# Editing a nanobody against a Methylophilus DUF1905 protein

The starting design is a nanobody (VHH) modelled against a DUF1905 domain-containing protein from Methylophilus. All structures and outcomes here are computed predictions, untested by experiment.

Starting design: EVQLVESGGGVVQPGRSLRLSCAASGFTFRDKAMHWVRQAPGKGLEWIGNIFTNGNTNYNPSLKSLVTISRDDSTNTLYLQMNSLRAEDTAIYYCAKLNMIDIIVYGDFSGDYWGKGTLVTVSS

Target: MDGLSYSFNDVIKLWVGSKSTWHYVSLPLAMSDEIHTLSQYHQTKRRGWGAVKVDVAVQGQQWQTSIFPAFEDGRYALFLKADIRKQLGIAAGSEIAVTLTLLW

Predicted structure:
């Protein structure tokens, strides 16, 4: 499957975990359902826990990471590590425009 | 109090099928994604798959052709159907309510709820 691209906006939120707090954005539900469906055709080469590798573009910066179906309804989360947030000048409450390219 | 009780384990011949059940109580079952995990003798935990609140499933790629997870929200019951069982499928099978972010990020199961497990032995 060629690298399909998806674009969305979200406000960066905090996930309060058992040991620390993470910054994330969530993919819309319909987009998540489509990605989930497509991932079923490529599952033999995928990481466990339903992870999907992506190339992320935000504010002219690109990096590779995985998205995870972290929510109860199957929506994917994109976690934003501290070094990326510092590089981009973003924080919880920032609205960002995200482009994801699937890397099967 | 959260309770997860697995049943349906036992001794089964290779090539046969087996359906495991997990009775859930103490939380709003229909609002939670649910997981199956197994542990073979002398091995670490192996995630089998999960089912989300909308019924979508993800499976461990190595097991995808052998297992089906389903749920019945009216009876608060999670199911694992296993087909074409092999000796290597001998394990304790757990149902679990997992915090996926803690597991993915930290490898941390402390916020999770697990059943006590049901033993499946595949033996000729």
């Amino acid at each position: 499957m060629d690298g399909l691209s998806y674009s969305f906006n979200d406000v960066i939120k905090l996930w309060v975990g058992s040991k620390s707090t993470w910054h994330y954005v969530s993919l819309p539900l319909a987009m998540s359902d489509e990605i989930h469906t497509l991932s079923q055709y490529h599952q033999t080469k995928r990481r466990g826990w339903g992870a999907v590798k992506v190339d992320v573009a935000v504010q002219g910066q690109q990096w590779q990471t995985s998205i995870f179906p972290a929510f109860e309804d199957g929506r994917y989360a994109l976690f934003l590590k501290a070094d990326i947030r510092k590089q981009l000048g973003i924080a919880a409450g920032s609205e960002i425009a995200v482009t994801l390219t699937l890397l099967w | 109090e959260v309770q997860l009780v697995e049943s349906g384990g036992g001794v089964v011949q290779p090539g046969r099928s087996l359906r495991l059940s997990c009775a859930a109580s103490g939380f709003t079952f229909r609002d939670k994604a649910m997981h199956w995990v197994r542990q073979a003798p002398g091995k670490g935990l192996e995630w089998i798959g999960n089912i989300f609140t909308n019924g979508n499933t993800n499976y461990n790629p190595s097991l995808k052709s052998l297992v089906t997870i389903s749920r019945d929200d009216s009876t608060n019951t999670l199911y694992l159907q296993m087909n074409s069982l092999r000796a290597e499928d001998t394990a304790i099978y757990y149902c679990a309510k997992l915090n996926m972010i803690d597991i993915i990020v930290y490898g941390d199961f402390s916020g999770d709820y697990w059943g006590k497990g049901t033993l499946v032995t595949v033996s000729s």

Numbering runs sequentially along each chain, without an antibody scheme. Residues belong to the binder unless marked as the target's.

CDR3 lies against the target's aromatic Trp15, Trp22, Trp49, Phe68 and Phe79 and hydrogen-bonds to its loop at Ser18 and Ser20. Ala33 in CDR1 joins Phe52 and Thr53 in CDR2 around target Glu72, while more of CDR2 meets the target's helix at His36 and Gln40. This design is the first running best.

## 1. Thr57His

Q: Is the Thr57His candidate a weaker or stronger partner for the target?

A: Neither, the prediction suggests. This CDR2 position hydrogen-bonds to target His36 through its backbone, which either residue can supply. Thr57 stays.

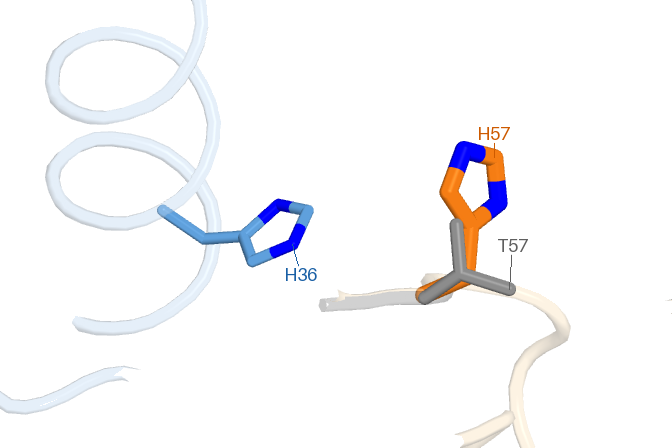
Thr57His beside target His36, with the old side chain gray, the new one orange and target residues blue. Here and below, any dashes link polar atoms that lie close in one sampled model; a bond that most other predictions lack is treated as absent in the text.

## 2. Asp31Lys/Lys32Arg

Q: What verdict would you give Asp31Lys/Lys32Arg?

A: Neutral; predicted binding is about flat. In CDR1, position 31 only grazes target Glu72 before and after. Arg32 turns a similarly faint contact into packing and a salt bridge, while Asp102 stops resting against target Ser18. An added charge pair need not improve a design, and neither edit is kept.

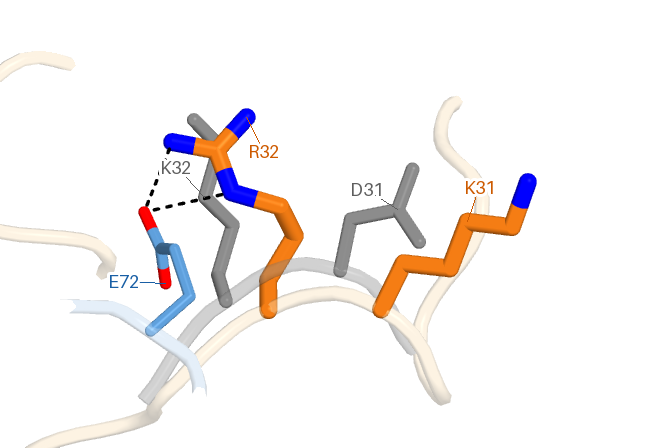
Asp31Lys/Lys32Arg near target Glu72.

## 3. Ile101Met

Q: Would the nanobody bind better or worse after Ile101Met?

A: Better, as modelled. This CDR3 residue keeps its contacts with target Trp15, Ala70 and Phe79 and now reaches target Tyr24. Longer, flexible methionine probably fills this aromatic pocket more fully. Nearby, Asn54 and Tyr106 gain hydrogen bonds to the target's backbone, though Asp102 and Tyr106 lose some packing. This becomes the running best.

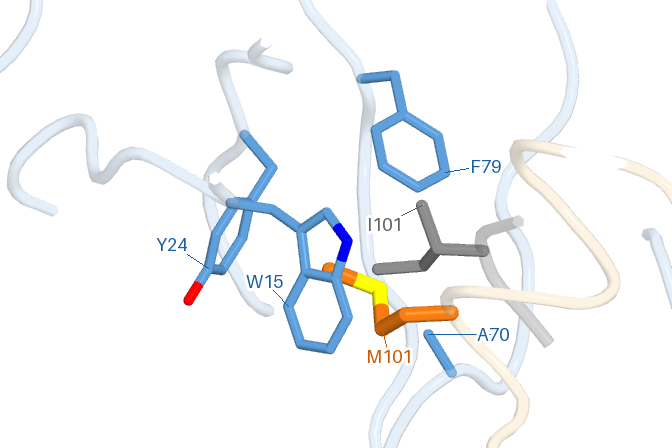
Ile101Met among target Trp15, Tyr24, Ala70 and Phe79.

## 4. Asn58Val

Q: Does Asn58Val cost us anything in binding?

A: No, it gains predicted binding. In the running best, Asn58 of CDR2 simply rests on target Gly50. Valine also meets target Trp49, although Met100 loses its contact with that ring. A small nonpolar side chain plausibly suits this surface better than an amide. Val58 is carried forward.

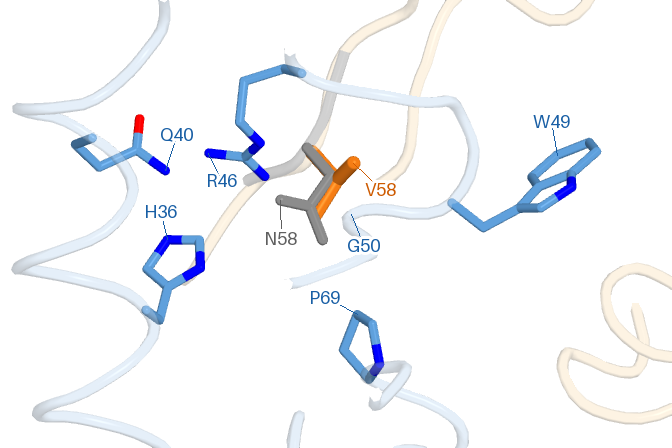
Asn58Val with target residues including Trp49 and Gly50.

## 5. Asn54Lys

Q: Does Asn54Lys make a weaker or stronger partner?

A: Weaker, by prediction. This CDR2 residue trades a hydrogen bond to the backbone of target Asp73 for a salt bridge with target Asp33, which loses its hydrogen bond to the binder's Asn56. The charge pair apparently fails to repay the lost bonds. Asn54 stays.

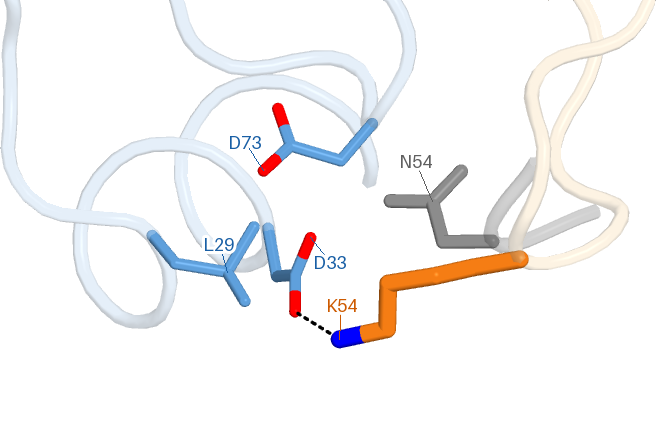
Asn54Lys near target Leu29, Asp33 and Asp73.

## 6. Phe52Asn/Val58Trp

Q: What is your verdict on Phe52Asn/Val58Trp?

A: Very unfavourable; predicted binding falls sharply. Beforehand, Phe52 covers target Pro69 and the Phe71 to Gly74 loop, and Val58 touches target Trp49 and Gly50. The candidate cannot be placed reliably, so its contacts are unknown. Removing one ring or crowding in another could each disrupt CDR2. Both edits are dropped.

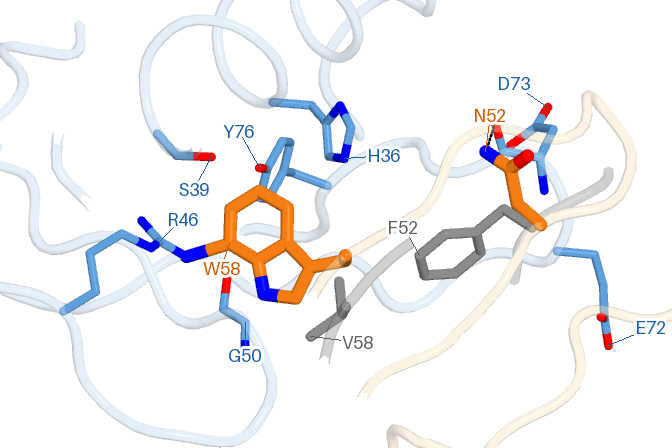
Phe52Asn/Val58Trp with target residues including Gly50, Glu72 and Asp73.

## 7. Val105Leu

Q: Would binding be better or worse after Val105Leu?

A: Better, the model predicts. In CDR3, valine touches target Trp22 and Phe79, and leucine extends to target Trp15 too, probably filling the space among these rings more snugly. Met100 regains target Trp49, while Tyr106 loses a hydrogen bond to the backbone of target Lys19. Leu105 joins the running best.

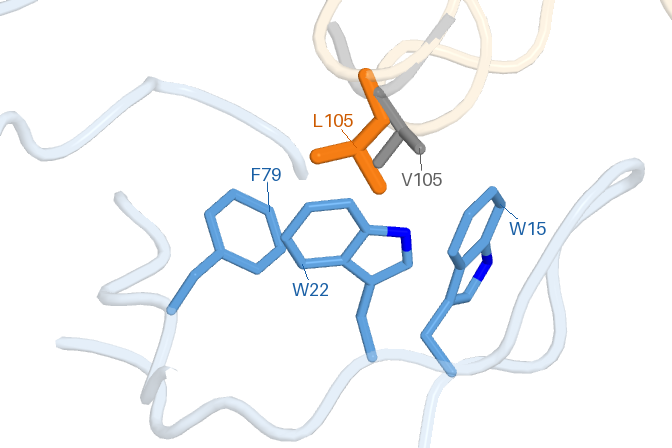
Val105Leu among target Trp15, Trp22 and Phe79.

## 8. Ala33Arg/Leu105Trp

Q: Does Ala33Arg/Leu105Trp cost us any binding?

A: Yes, the predicted loss is large. Arg33 keeps its hold on target Glu72 and adds a hydrogen bond to the backbone of target Pro69. Trp105 exchanges target Trp15 for target Phe68. Hydrogen bonds appear elsewhere, but Phe52, Val58 and Met100 all lose packing. Added bulk may unsettle the interface, though neither edit can be singled out. Neither is kept.

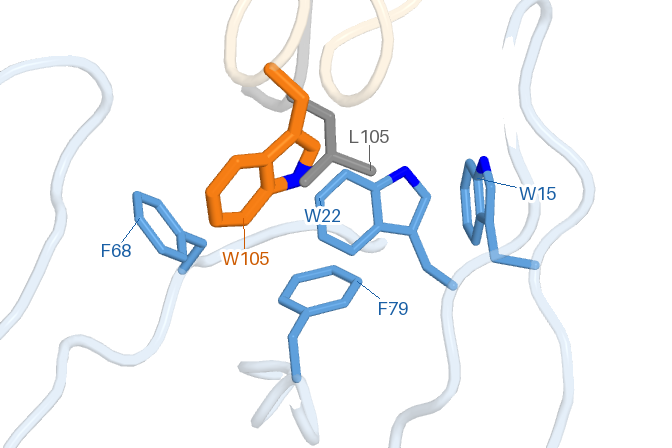
Leu105Trp among target Trp15, Trp22, Phe68 and Phe79.

## 9. Asp102Glu/Tyr106Asn

Q: Is the Asp102Glu/Tyr106Asn candidate a weaker or stronger partner?

A: Stronger, as computed. Glu102 retains aspartate's contact with target Trp15 and, presumably through its extra length, packs against target Ser18 and hydrogen-bonds to its side chain and backbone. Asn106 gives up tyrosine's contacts with target Trp15, Gly17 and Trp22 but still engages target Lys19 and Ser20. Credit cannot be divided between these CDR3 edits, and both are carried forward.

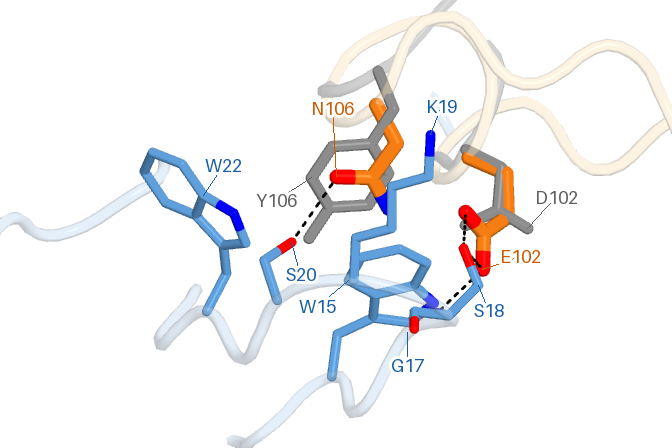
Asp102Glu/Tyr106Asn beside target Trp15, Gly17, Ser18, Lys19, Ser20 and Trp22.

## 10. Met101Phe

Q: What verdict would you give Met101Phe?

A: Neutral; expected binding hardly moves. Both side chains touch target Trp15, Tyr24, Ala70, Phe71 and Phe79, suggesting that the pocket accepts a nonpolar ring as readily as a flexible chain. Met101 stays.

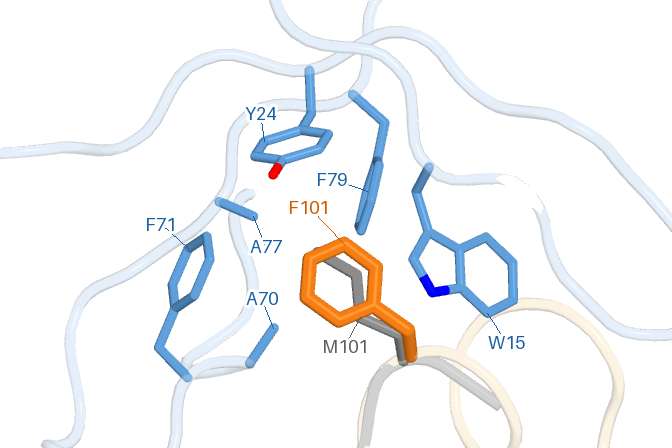
Met101Phe among target residues including Trp15, Tyr24 and Phe79.

## 11. Asn56Tyr/Met101Tyr

Q: Would the nanobody bind better or worse after Asn56Tyr/Met101Tyr?

A: Far worse, by prediction. Tyr56 in CDR2 still touches target His36 but lacks asparagine's hydrogen bond to target Asp33. Tyr101 retains only target Trp15 from the pocket, and Glu102, Ile104 and Leu105 lose packing too. Either edit could contribute, and both are dropped.

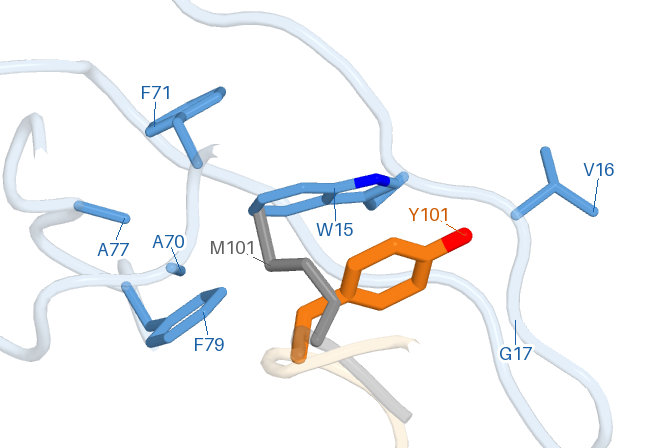
Met101Tyr with target residues including Trp15, Gly17 and Phe79.

## 12. Leu105Val

Q: Does Leu105Val cost us anything?

A: Yes, predicted binding drops. Valine touches the same target rings here as leucine, Trp15, Trp22 and Phe79, so its partners alone do not explain the result. Elsewhere, Lys97 loses a salt bridge with target Glu72 and Glu102 loses packing against target Ser18, hinting that CDR3 shifts. Leu105 stays.

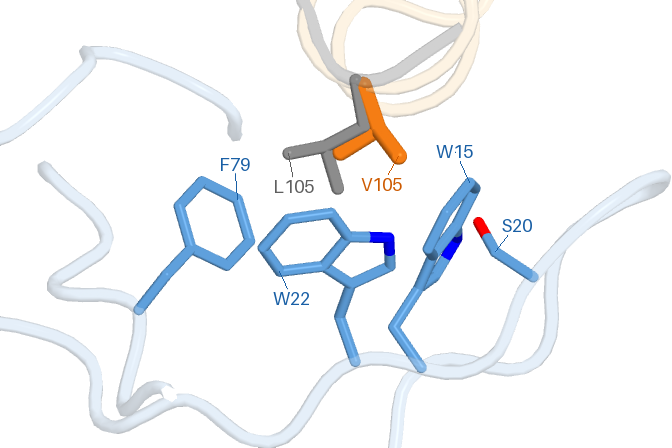
Leu105Val near target Trp15, Ser20, Trp22 and Phe79.

## 13. Phe52Glu

Q: Does Phe52Glu make a weaker or stronger partner?

A: Much weaker, as modelled. Phenylalanine spreads across target Pro69 and Phe71 to Gly74, whereas glutamate touches only target Gly74. Asn56, Val58 and Pro61 also lose contacts. Losing the ring probably matters, and a negative charge near target Glu72 and Asp73 may add to the harm. Phe52 stays.

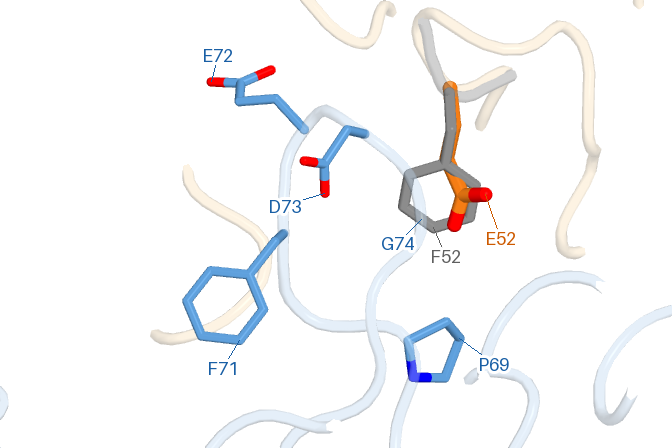
Phe52Glu beside target Pro69 and Phe71 to Gly74.

## 14. Val58Asn/Glu102Asp

Q: What is your verdict on Val58Asn/Glu102Asp?

A: Very unfavourable; computed binding goes down steeply. With these starting residues restored, position 58 and Met100 lose target Trp49, and position 102 loses target Ser18. This fits the earlier gains without showing each edit's share. The running best is unchanged.

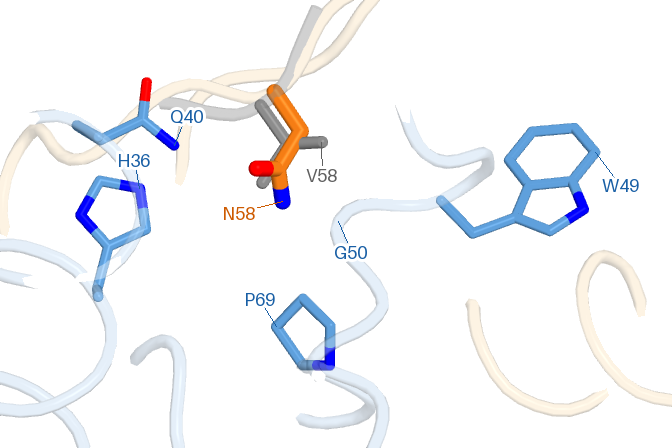
Val58Asn with target residues including Trp49 and Gly50.

## 15. Ala33Lys

Q: Would binding be better or worse after Ala33Lys?

A: Far worse, the model predicts. Lysine keeps alanine's contacts with target Glu72, touches target Phe71 and hydrogen-bonds to the backbone of target Pro69 and Ala70. However, Phe52 loses target Phe71, Asn54 switches from target Asp73 to target Asp33, and Lys97 loses its salt bridge. A long, positive side chain here seems to displace its neighbours, as arginine may in candidate 8. Ala33 stays.

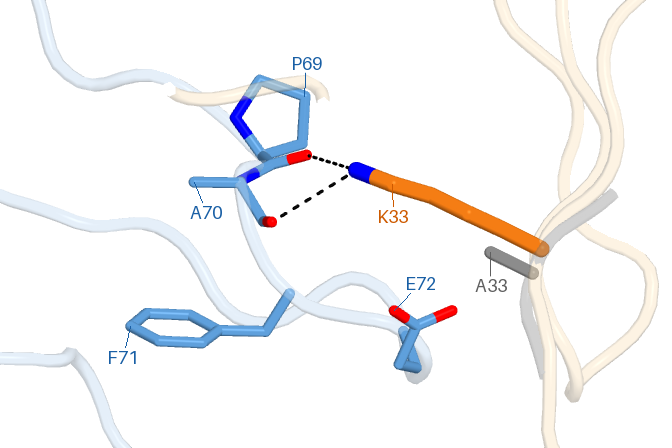
Ala33Lys beside target Pro69, Ala70, Phe71 and Glu72.

## 16. Met101Tyr

Q: Does Met101Tyr alone cost us any binding?

A: Yes, a great deal of predicted binding is lost, even without Asn56Tyr. Tyrosine again keeps only target Trp15, which the binder's Glu102 and Leu105 no longer touch. Since phenylalanine is tolerated, the likely problem is the hydroxyl, which may be too polar or too long for the pocket. Met101 stays.

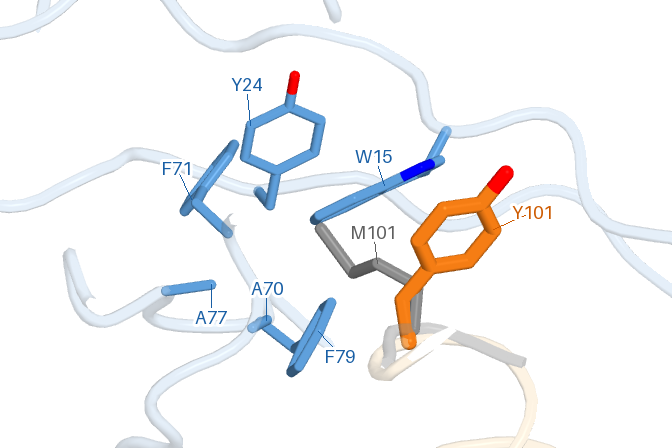
Met101Tyr with target residues including Trp15, Tyr24 and Phe71.

## 17. Met101Val

Q: Is the Met101Val candidate a weaker or stronger partner?

A: Weaker, by prediction. Valine keeps target Trp15 and Phe79 but loses target Tyr24, Ala70 and Phe71, and Ile104 and Asn106 lose contacts too. Like isoleucine, it seems to lack the reach to fill the pocket. The edit is dropped.

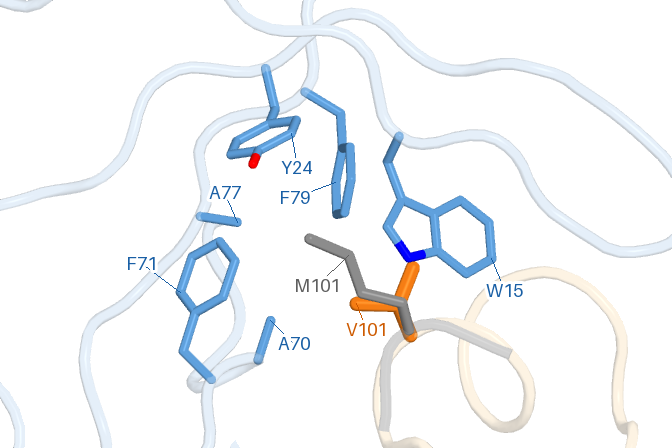
Met101Val with target residues including Trp15, Tyr24 and Phe79.

## The overall best

Candidate 9 is the overall best. It carries Asn58Val/Ile101Met/Asp102Glu/Val105Leu/Tyr106Asn, has a confidently modelled interface and is predicted to bind far better than the start.

Final design: EVQLVESGGGVVQPGRSLRLSCAASGFTFRDKAMHWVRQAPGKGLEWIGNIFTNGNTVYNPSLKSLVTISRDDSTNTLYLQMNSLRAEDTAIYYCAKLNMMEIILNGDFSGDYWGKGTLVTVSS

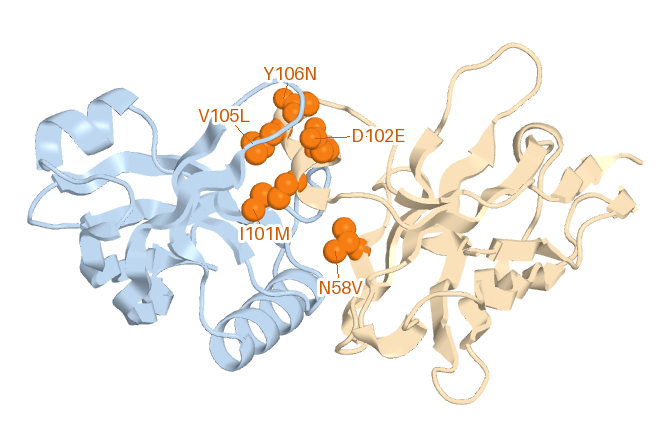
The whole final complex, with the target pale blue, the binder pale orange and side chains that differ from the start as orange spheres.

## What this target wants

The predictions favour nonpolar side chains sized to the target's aromatic surface. That means methionine or phenylalanine at binder position 101, leucine at 105 among target Trp15, Trp22 and Phe79, and valine at 58 against target Trp49.

Around target Glu72, they favour an aromatic Phe52 and a small Ala33. At the polar edges, they favour the hydrogen-bonding Asn54, and Glu102 paired with Asn106 along the target's Ser18 to Ser20 loop.

They argue against tyrosine or short, branched residues at 101, valine at 105, glutamate at 52, and lysine at 33 or 54. Tryptophan at 58 or 105 is suspect, though seen only in paired edits. New salt bridges bring no predicted gain in these candidates, so judge each added contact alongside what its neighbours lose.